Client: The target is a helix-turn-helix type 11 domain-containing protein from Methanosarcinales.

Target sequence: MEFFGTKNPVLKALDFLIDNEAYDHSKSDIARGAGISRTTLYNVWNVIEGNGVVVATRDVGRARMYKLNKKNPIVKKFMELDDVISDHCAPRAENEMPITVVR

Starting minibinder: MGILRRLKEAIESFRKEIKKENGDGDTKEILRALIKALEDFIEQMRKIAEEQENGEKTEIARLIIEEAEELLEKARKAL

Structure prediction before any mutation:
């Protein structure tokens, strides 16, 4: 049974970017990490960039690097949904033993 | 692993658990909470798309809504 039910490469790329939001990536890195071909990513890149879900960070040689735009309202809502999913799937931790961290 | 993939897997896991007839009432309650979260997410995504006045159609929001609506339908059928 196929678990790749979504055919949407834009959403696959977005999922990768959210999972790796701490880093910037080349387009080739995004395609590889999202599990789509570079040709596929290039065909939808104007949707990704044009909606403002990525920002360019720097050039490394011939490659432009991009990072998730966490200020984008679409991105914010996606990350909020992830928090809700984690809360409902979190371990039963009523008997929590927090370690106080002195700063 | 992406948020949509994790949500799909969770919904399928809940569907299988409920179908076993020894389903936990807590499983249905968790699924109802996820359904509510999806409904709220879709509503907020629609508001974001409507608030964009720059003349650019919000293609990503529309794609997200379409996918989330498919997941919502699957989750509702699993109850």

Consultant: All structures and binding changes here are computational predictions, not observations.

Client: How does L4A+L63E compare with the starting binder?

Consultant: It probably underperforms. Alanine loses binder Leu4's contact with target Phe78, while glutamate gives up binder Leu63's packing against target Asn8 and Val10. The pose shifts too, plausibly because two hydrophobic supports go at once.

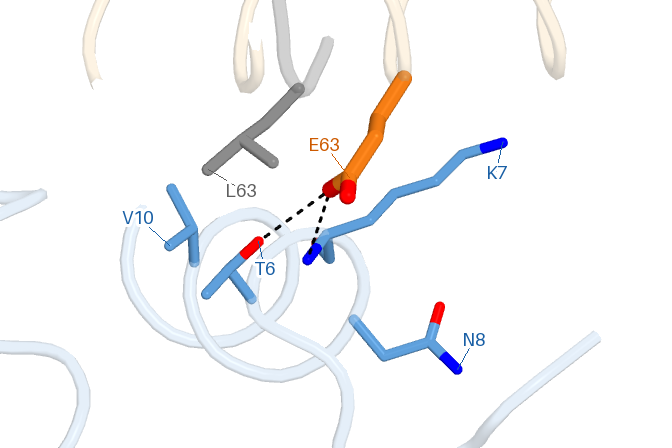
L63E near target Lys7, Asn8 and Val10, with the old side chain gray, the new one orange and target residues blue. Each close-up shows one of several predicted models, with close polar atoms joined by dashes; only those that persist from model to model count as bonds in the text.

Client: Rate L4W+I30R: does it help, hurt or do nothing?

Consultant: It is predicted to help greatly, and becomes the current lead. On the binder's first helix, Trp4 keeps target Phe78 and adds Gly5, Thr6, Leu11 and Leu81. Binder Arg30 lands near the like-charged target Arg92, so the broad ring seems the likelier contributor, though neither swap is isolated.

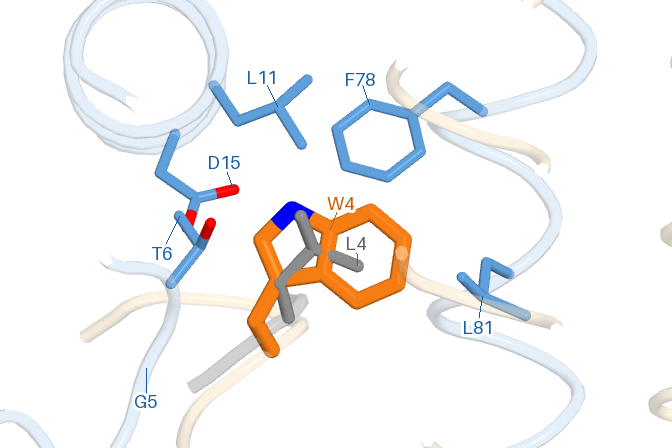
L4W among target Gly5, Thr6, Leu11, Phe78 and Leu81.

Client: Is R6K+K8Y+E59A a gain-of-binding mutant?

Consultant: No, it loses predicted binding. Binder Lys6 keeps the salt bridge to target Asp82 but leaves Ile85. Binder Tyr8 trades a hydrogen bond to the backbone of target Gly5 for contact with Phe3, and binder Ala59 only grazes target Val47 and Asn51, which glutamate engages.

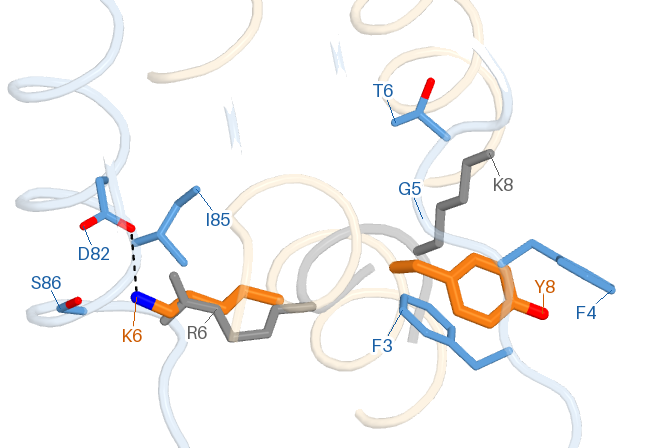
R6K and K8Y with target Phe3, Gly5, Asp82 and Ile85.

Client: Evaluate I3T+R5E against the current lead.

Consultant: It probably does worse. Binder Thr3 hydrogen-bonds to target Asp15 and Asp82 but surrenders isoleucine's contacts with Leu81 and Ile85. Binder Glu5 loses arginine's packing against target Phe4. The new polar bonds apparently cannot repay the lost packing.

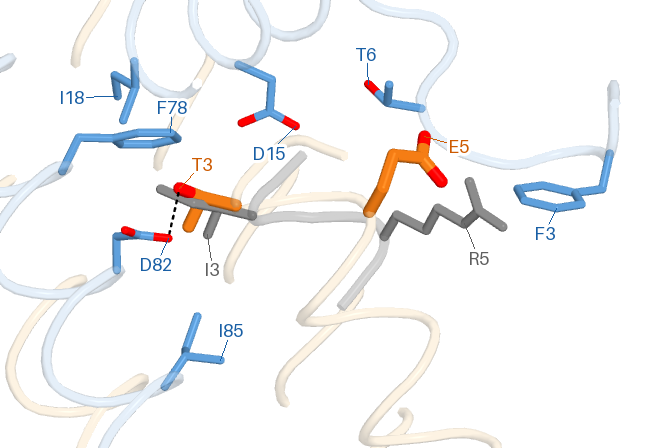
I3T and R5E with target Asp15, Phe78, Asp82 and Ile85.

Client: Does R5K+R6G help or hurt?

Consultant: It is predicted to be neutral, so the current lead stays. Binder Lys5 leaves target Phe4, and glycine removes binder Arg6's salt bridge to target Asp82. The contacts don't explain this tolerance, but the bridge seems dispensable here.

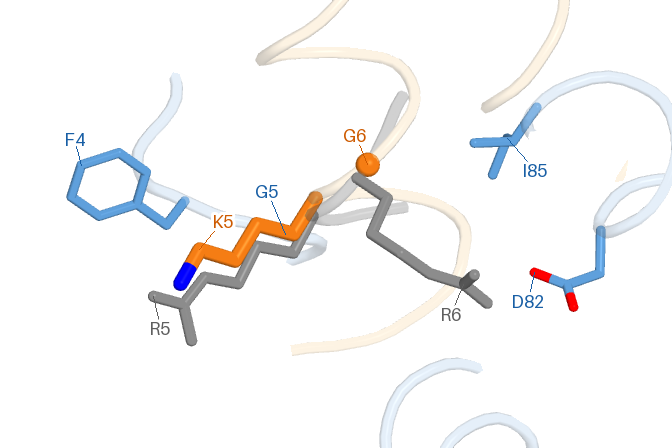
R5K and R6G with target Phe4, Gly5, Asp82 and Ile85.

Client: Does I3M+R5Y+L63I gain binding?

Consultant: No, modelled binding falls. All three new side chains keep their predecessors' partners, but binder Trp4 loses target Gly5 and Leu81, and binder Arg6 loses target Ile85. The altered shapes may disturb how their neighbours sit.

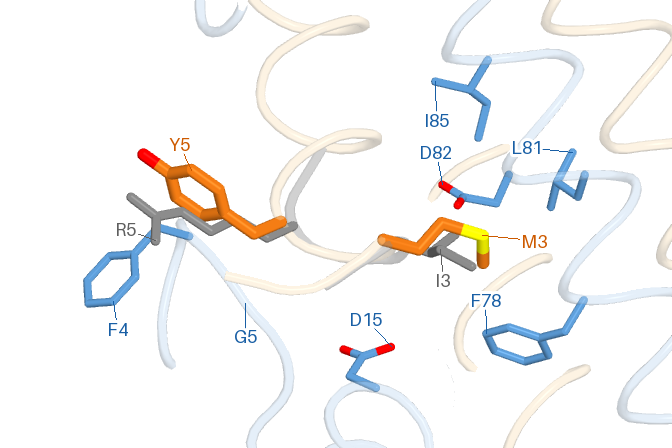
I3M and R5Y with target Phe4, Phe78, Leu81 and Ile85.

Client: How does I60V+A61H measure up?

Consultant: It probably falls short of the current lead. On the binder's third helix, the shorter Val60 gains target Ile74 but loses Val10, Val53 and a backbone hydrogen bond to Asn51. Binder His61 touches target Ile74 just as alanine does, so its bulk brings no new partner.

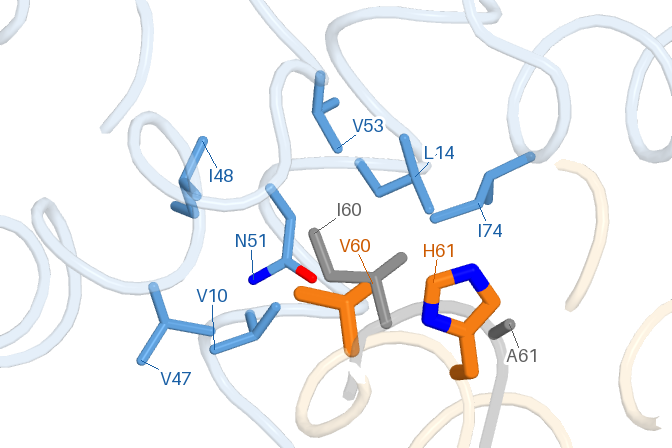
I60V and A61H with target Val10, Asn51, Val53 and Ile74.

Client: How would you rate L7E+F41Y?

Consultant: It likely hurts. Binder Glu7 loses leucine's contact with target Leu81 and puts a negative charge beside Asp82, where repulsion is plausible. Binder Tyr41, on the second helix, hydrogen-bonds to the backbone of target Lys77 but loses Phe78.

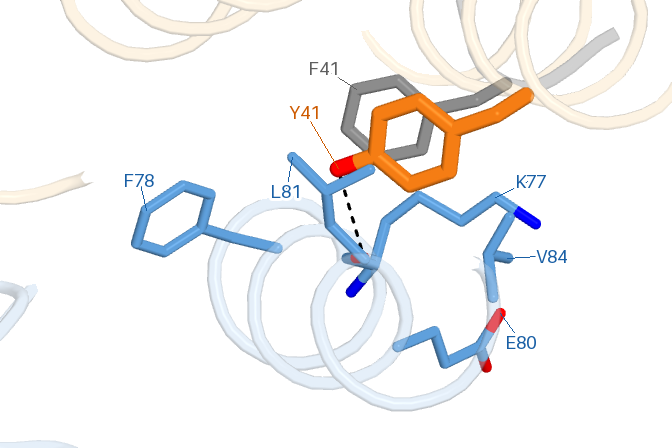
F41Y with target Lys77, Phe78 and Leu81.

Client: Should W4F+S13R count as a gain in binding?

Consultant: Yes, it gains predicted binding and becomes the current lead. Binder Phe4 keeps target Leu11 and Phe78 while shedding tryptophan's other contacts, and binder Arg13 merely brushes target Cys89. The contacts don't account for the gain, though a smaller ring appears sufficient.

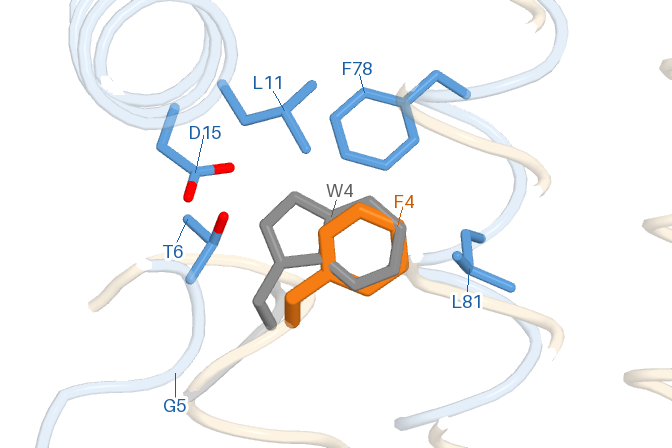
W4F with target Leu11, Phe78 and Leu81.

Client: Compare F14Y+I64L with the current lead.

Consultant: It probably underperforms. Binder Tyr14 hydrogen-bonds to the backbone of target His88, and binder Leu64 adds target Leu11 and Leu14 to Phe78. However, binder Arg30 loses its hydrogen bonds to the target backbone at His88 and Ala90, and binder Leu34 leaves target Cys89. Those losses may outweigh the additions.

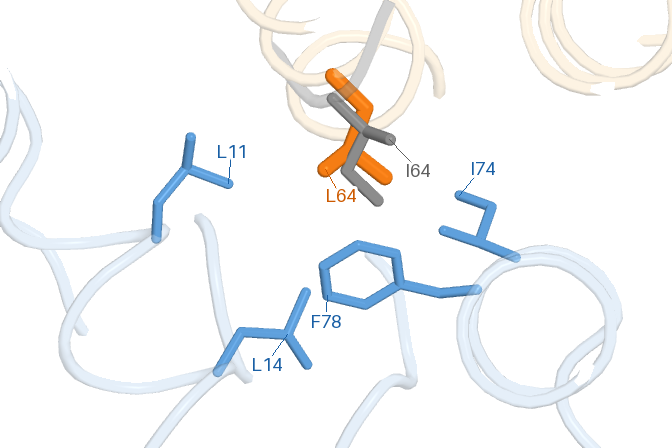
I64L with target Leu11, Leu14 and Phe78.

Client: Is F41L+E67Y helpful, harmful or neutral?

Consultant: Very harmful, by the predictions. Binder Leu41 retains target Lys77 and Phe78 but misses Leu81, which the phenylalanine ring reaches. Binder Tyr67 abandons glutamate's contact with target Leu11. Both swaps thin the coverage of hydrophobic surface, so either could be responsible.

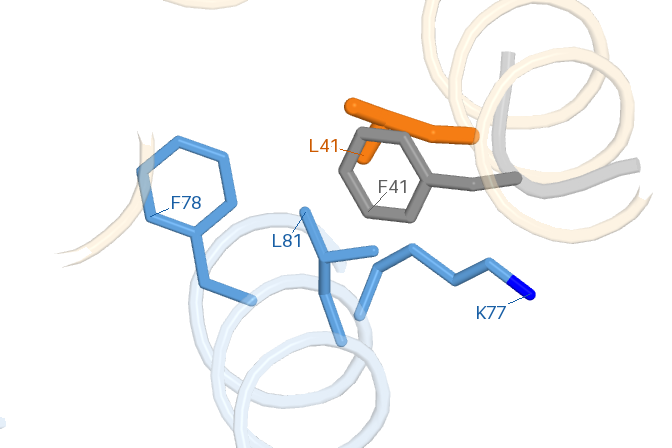
F41L with target Lys77, Phe78 and Leu81.

Client: Is K8L+F14L+F41N a gain-of-binding mutant?

Consultant: No, computed binding is about level, and the swaps are not kept. Binder Asn41 loses target Phe78 but still rests against Lys77 and Leu81, and hydrogen-bonds to the Lys77 backbone. Binder Leu14 settles against target Cys89, perhaps compensating, while binder Leu8 makes little contact. A ring at position 41 seems optional in this combination.

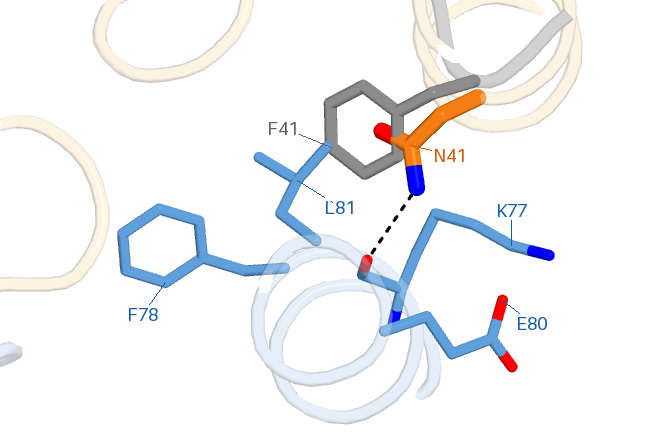
F41N with target Lys77, Phe78 and Leu81.

Client: Evaluate I3T+F41A.

Consultant: It probably falls far below the current lead. Binder Thr3 gains a hydrogen bond to target Asp82 but loses Ile18 and Leu81. The tiny binder Ala41 loses target Lys77 and Phe78 and scarcely reaches Leu81. Uncovering that leucine from two helices at once may be especially costly.

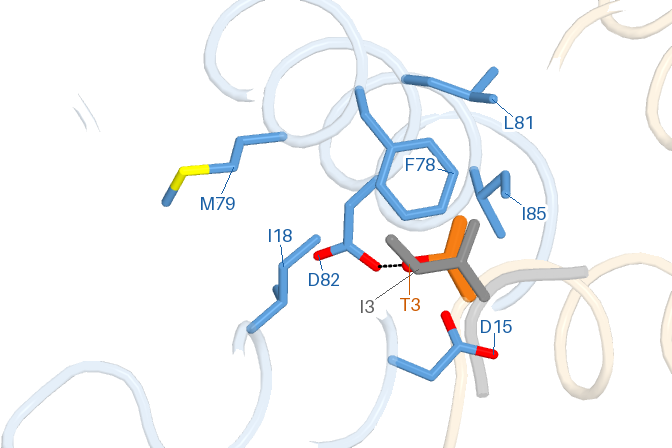
I3T with target Asp15, Ile18, Leu81 and Asp82.

Client: Does R5E+R6K+I60V help or hurt?

Consultant: It is predicted to help, and becomes the current lead. Binder Lys6 preserves the salt bridge to target Asp82 and the contact with Ile85. Binder Val60 keeps target Asn51 and Val53 but loses Ile74, and binder Glu5 just skims target Thr6. These contacts offer no clear reason for the gain. Each swap also appears in an earlier losing mutant, so context seems to matter.

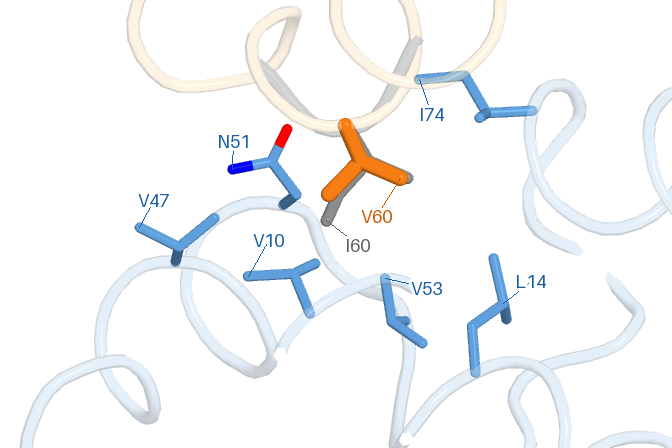
I60V with target Asn51, Val53 and Ile74.

Client: Does I3T+K8Y+L63F gain binding?

Consultant: No, expected binding is about the same, so the current lead stands. This time binder Thr3 holds on to target Leu81 while hydrogen-bonding to Asp82. Binder Tyr8 reaches target Phe4, and binder Phe63 adds target Leu11. Either the preserved packing or the added rings could explain why threonine is tolerated.

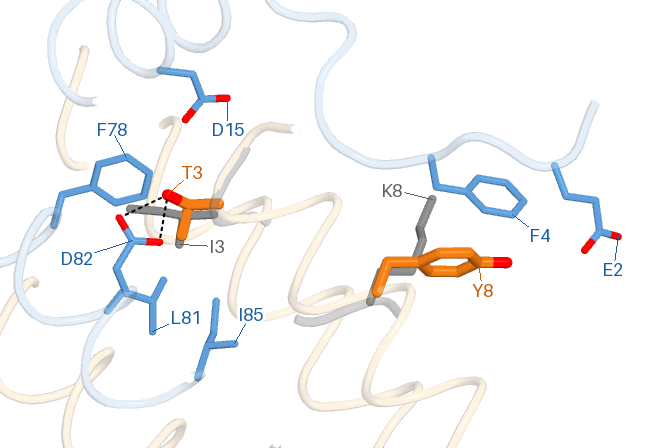
I3T and K8Y with target Phe4, Leu81 and Asp82.

Client: How does K57R+I64L+L71Y compare?

Consultant: It probably trails the current lead. Arg57, in a binder loop, hydrogen-bonds to the backbone of target Gly50, binder Leu64 again adds target Leu11 and Leu14, and binder Tyr71 hardly engages. Meanwhile binder Phe4, Ala10 and Leu34 lose target Leu81, Cys89 and His88, respectively, suggesting that local gains cost fit elsewhere.

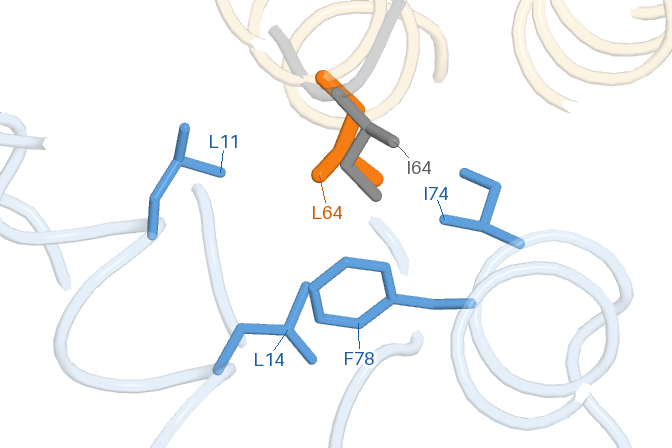
I64L with target Leu11, Leu14, Ile74 and Phe78.

Client: What is your rating of K8Y+E59A+I64L?

Consultant: It likely hurts. Binder Tyr8 lies against target Phe4 and Gly5, and binder Leu64 makes the same extra contacts, but binder Ala59 loses target Val47. Binder Phe4 and Leu34 again come away from target Leu81 and His88. Every mutant carrying I64L loses a contact with His88, which casts suspicion on that swap without isolating it.

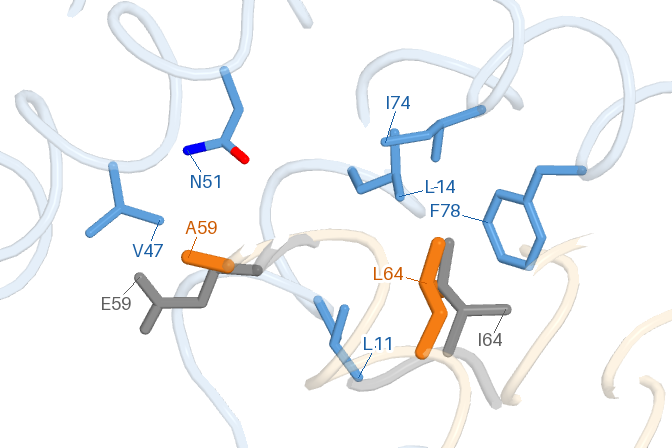
I64L and E59A with target Leu11, Leu14, Val47 and Asn51.

Client: Which design is best overall?

Consultant: The one that accumulates L4W+I30R, then W4F+S13R, then R5E+R6K+I60V. It is predicted to bind far better than the start, with a confidently modelled interface.

Final sequence: MGIFEKLKEAIERFRKEIKKENGDGDTKERLRALIKALEDFIEQMRKIAEEQENGEKTEVARLIIEEAEELLEKARKAL

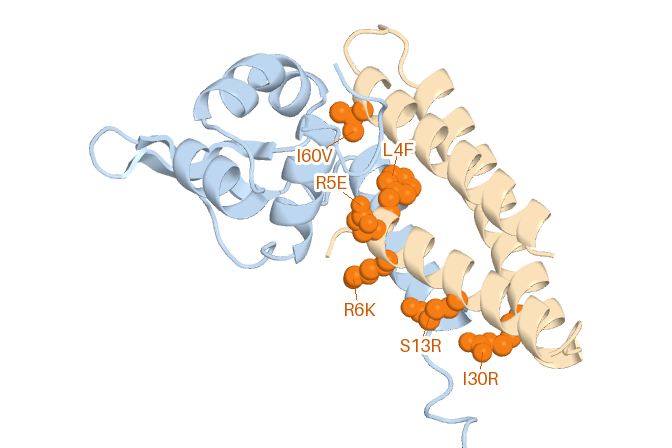
The final complex, with the target pale blue, the binder pale orange and side chains that differ from the start as orange spheres.

Client: What does this target want from a binder?

Consultant: The predictions favor hydrophobic cover over target Phe78 and Leu81, supplied by binder Ile3, Phe4 and Phe41, with Met45 and Ile64 also meeting Phe78. At binder position 4 they favor an aromatic ring that reaches target Leu11. At position 41 asparagine can be tolerated, but both of the steepest declines involve losing its contact with target Leu81.

Around that centre, they favor a branched hydrophobic residue at binder position 60 by target Asn51 and Val53, and keeping binder Glu59 against target Val47. Binder Lys6 pairs with target Asp82, although that bridge seems optional. At the edge, binder Leu34 lies against target His88 and Cys89, while binder Arg13 and Arg30 hydrogen-bond to the target backbone from His88 to Ala90.

They argue against alanine at binder positions 4, 41 or 59, leucine at 41 or 64, and glutamate at 7 or 63. Since every swap comes with others, these preferences are inferences. Overall, the predictions favor preserving the central packing over simply collecting new contacts.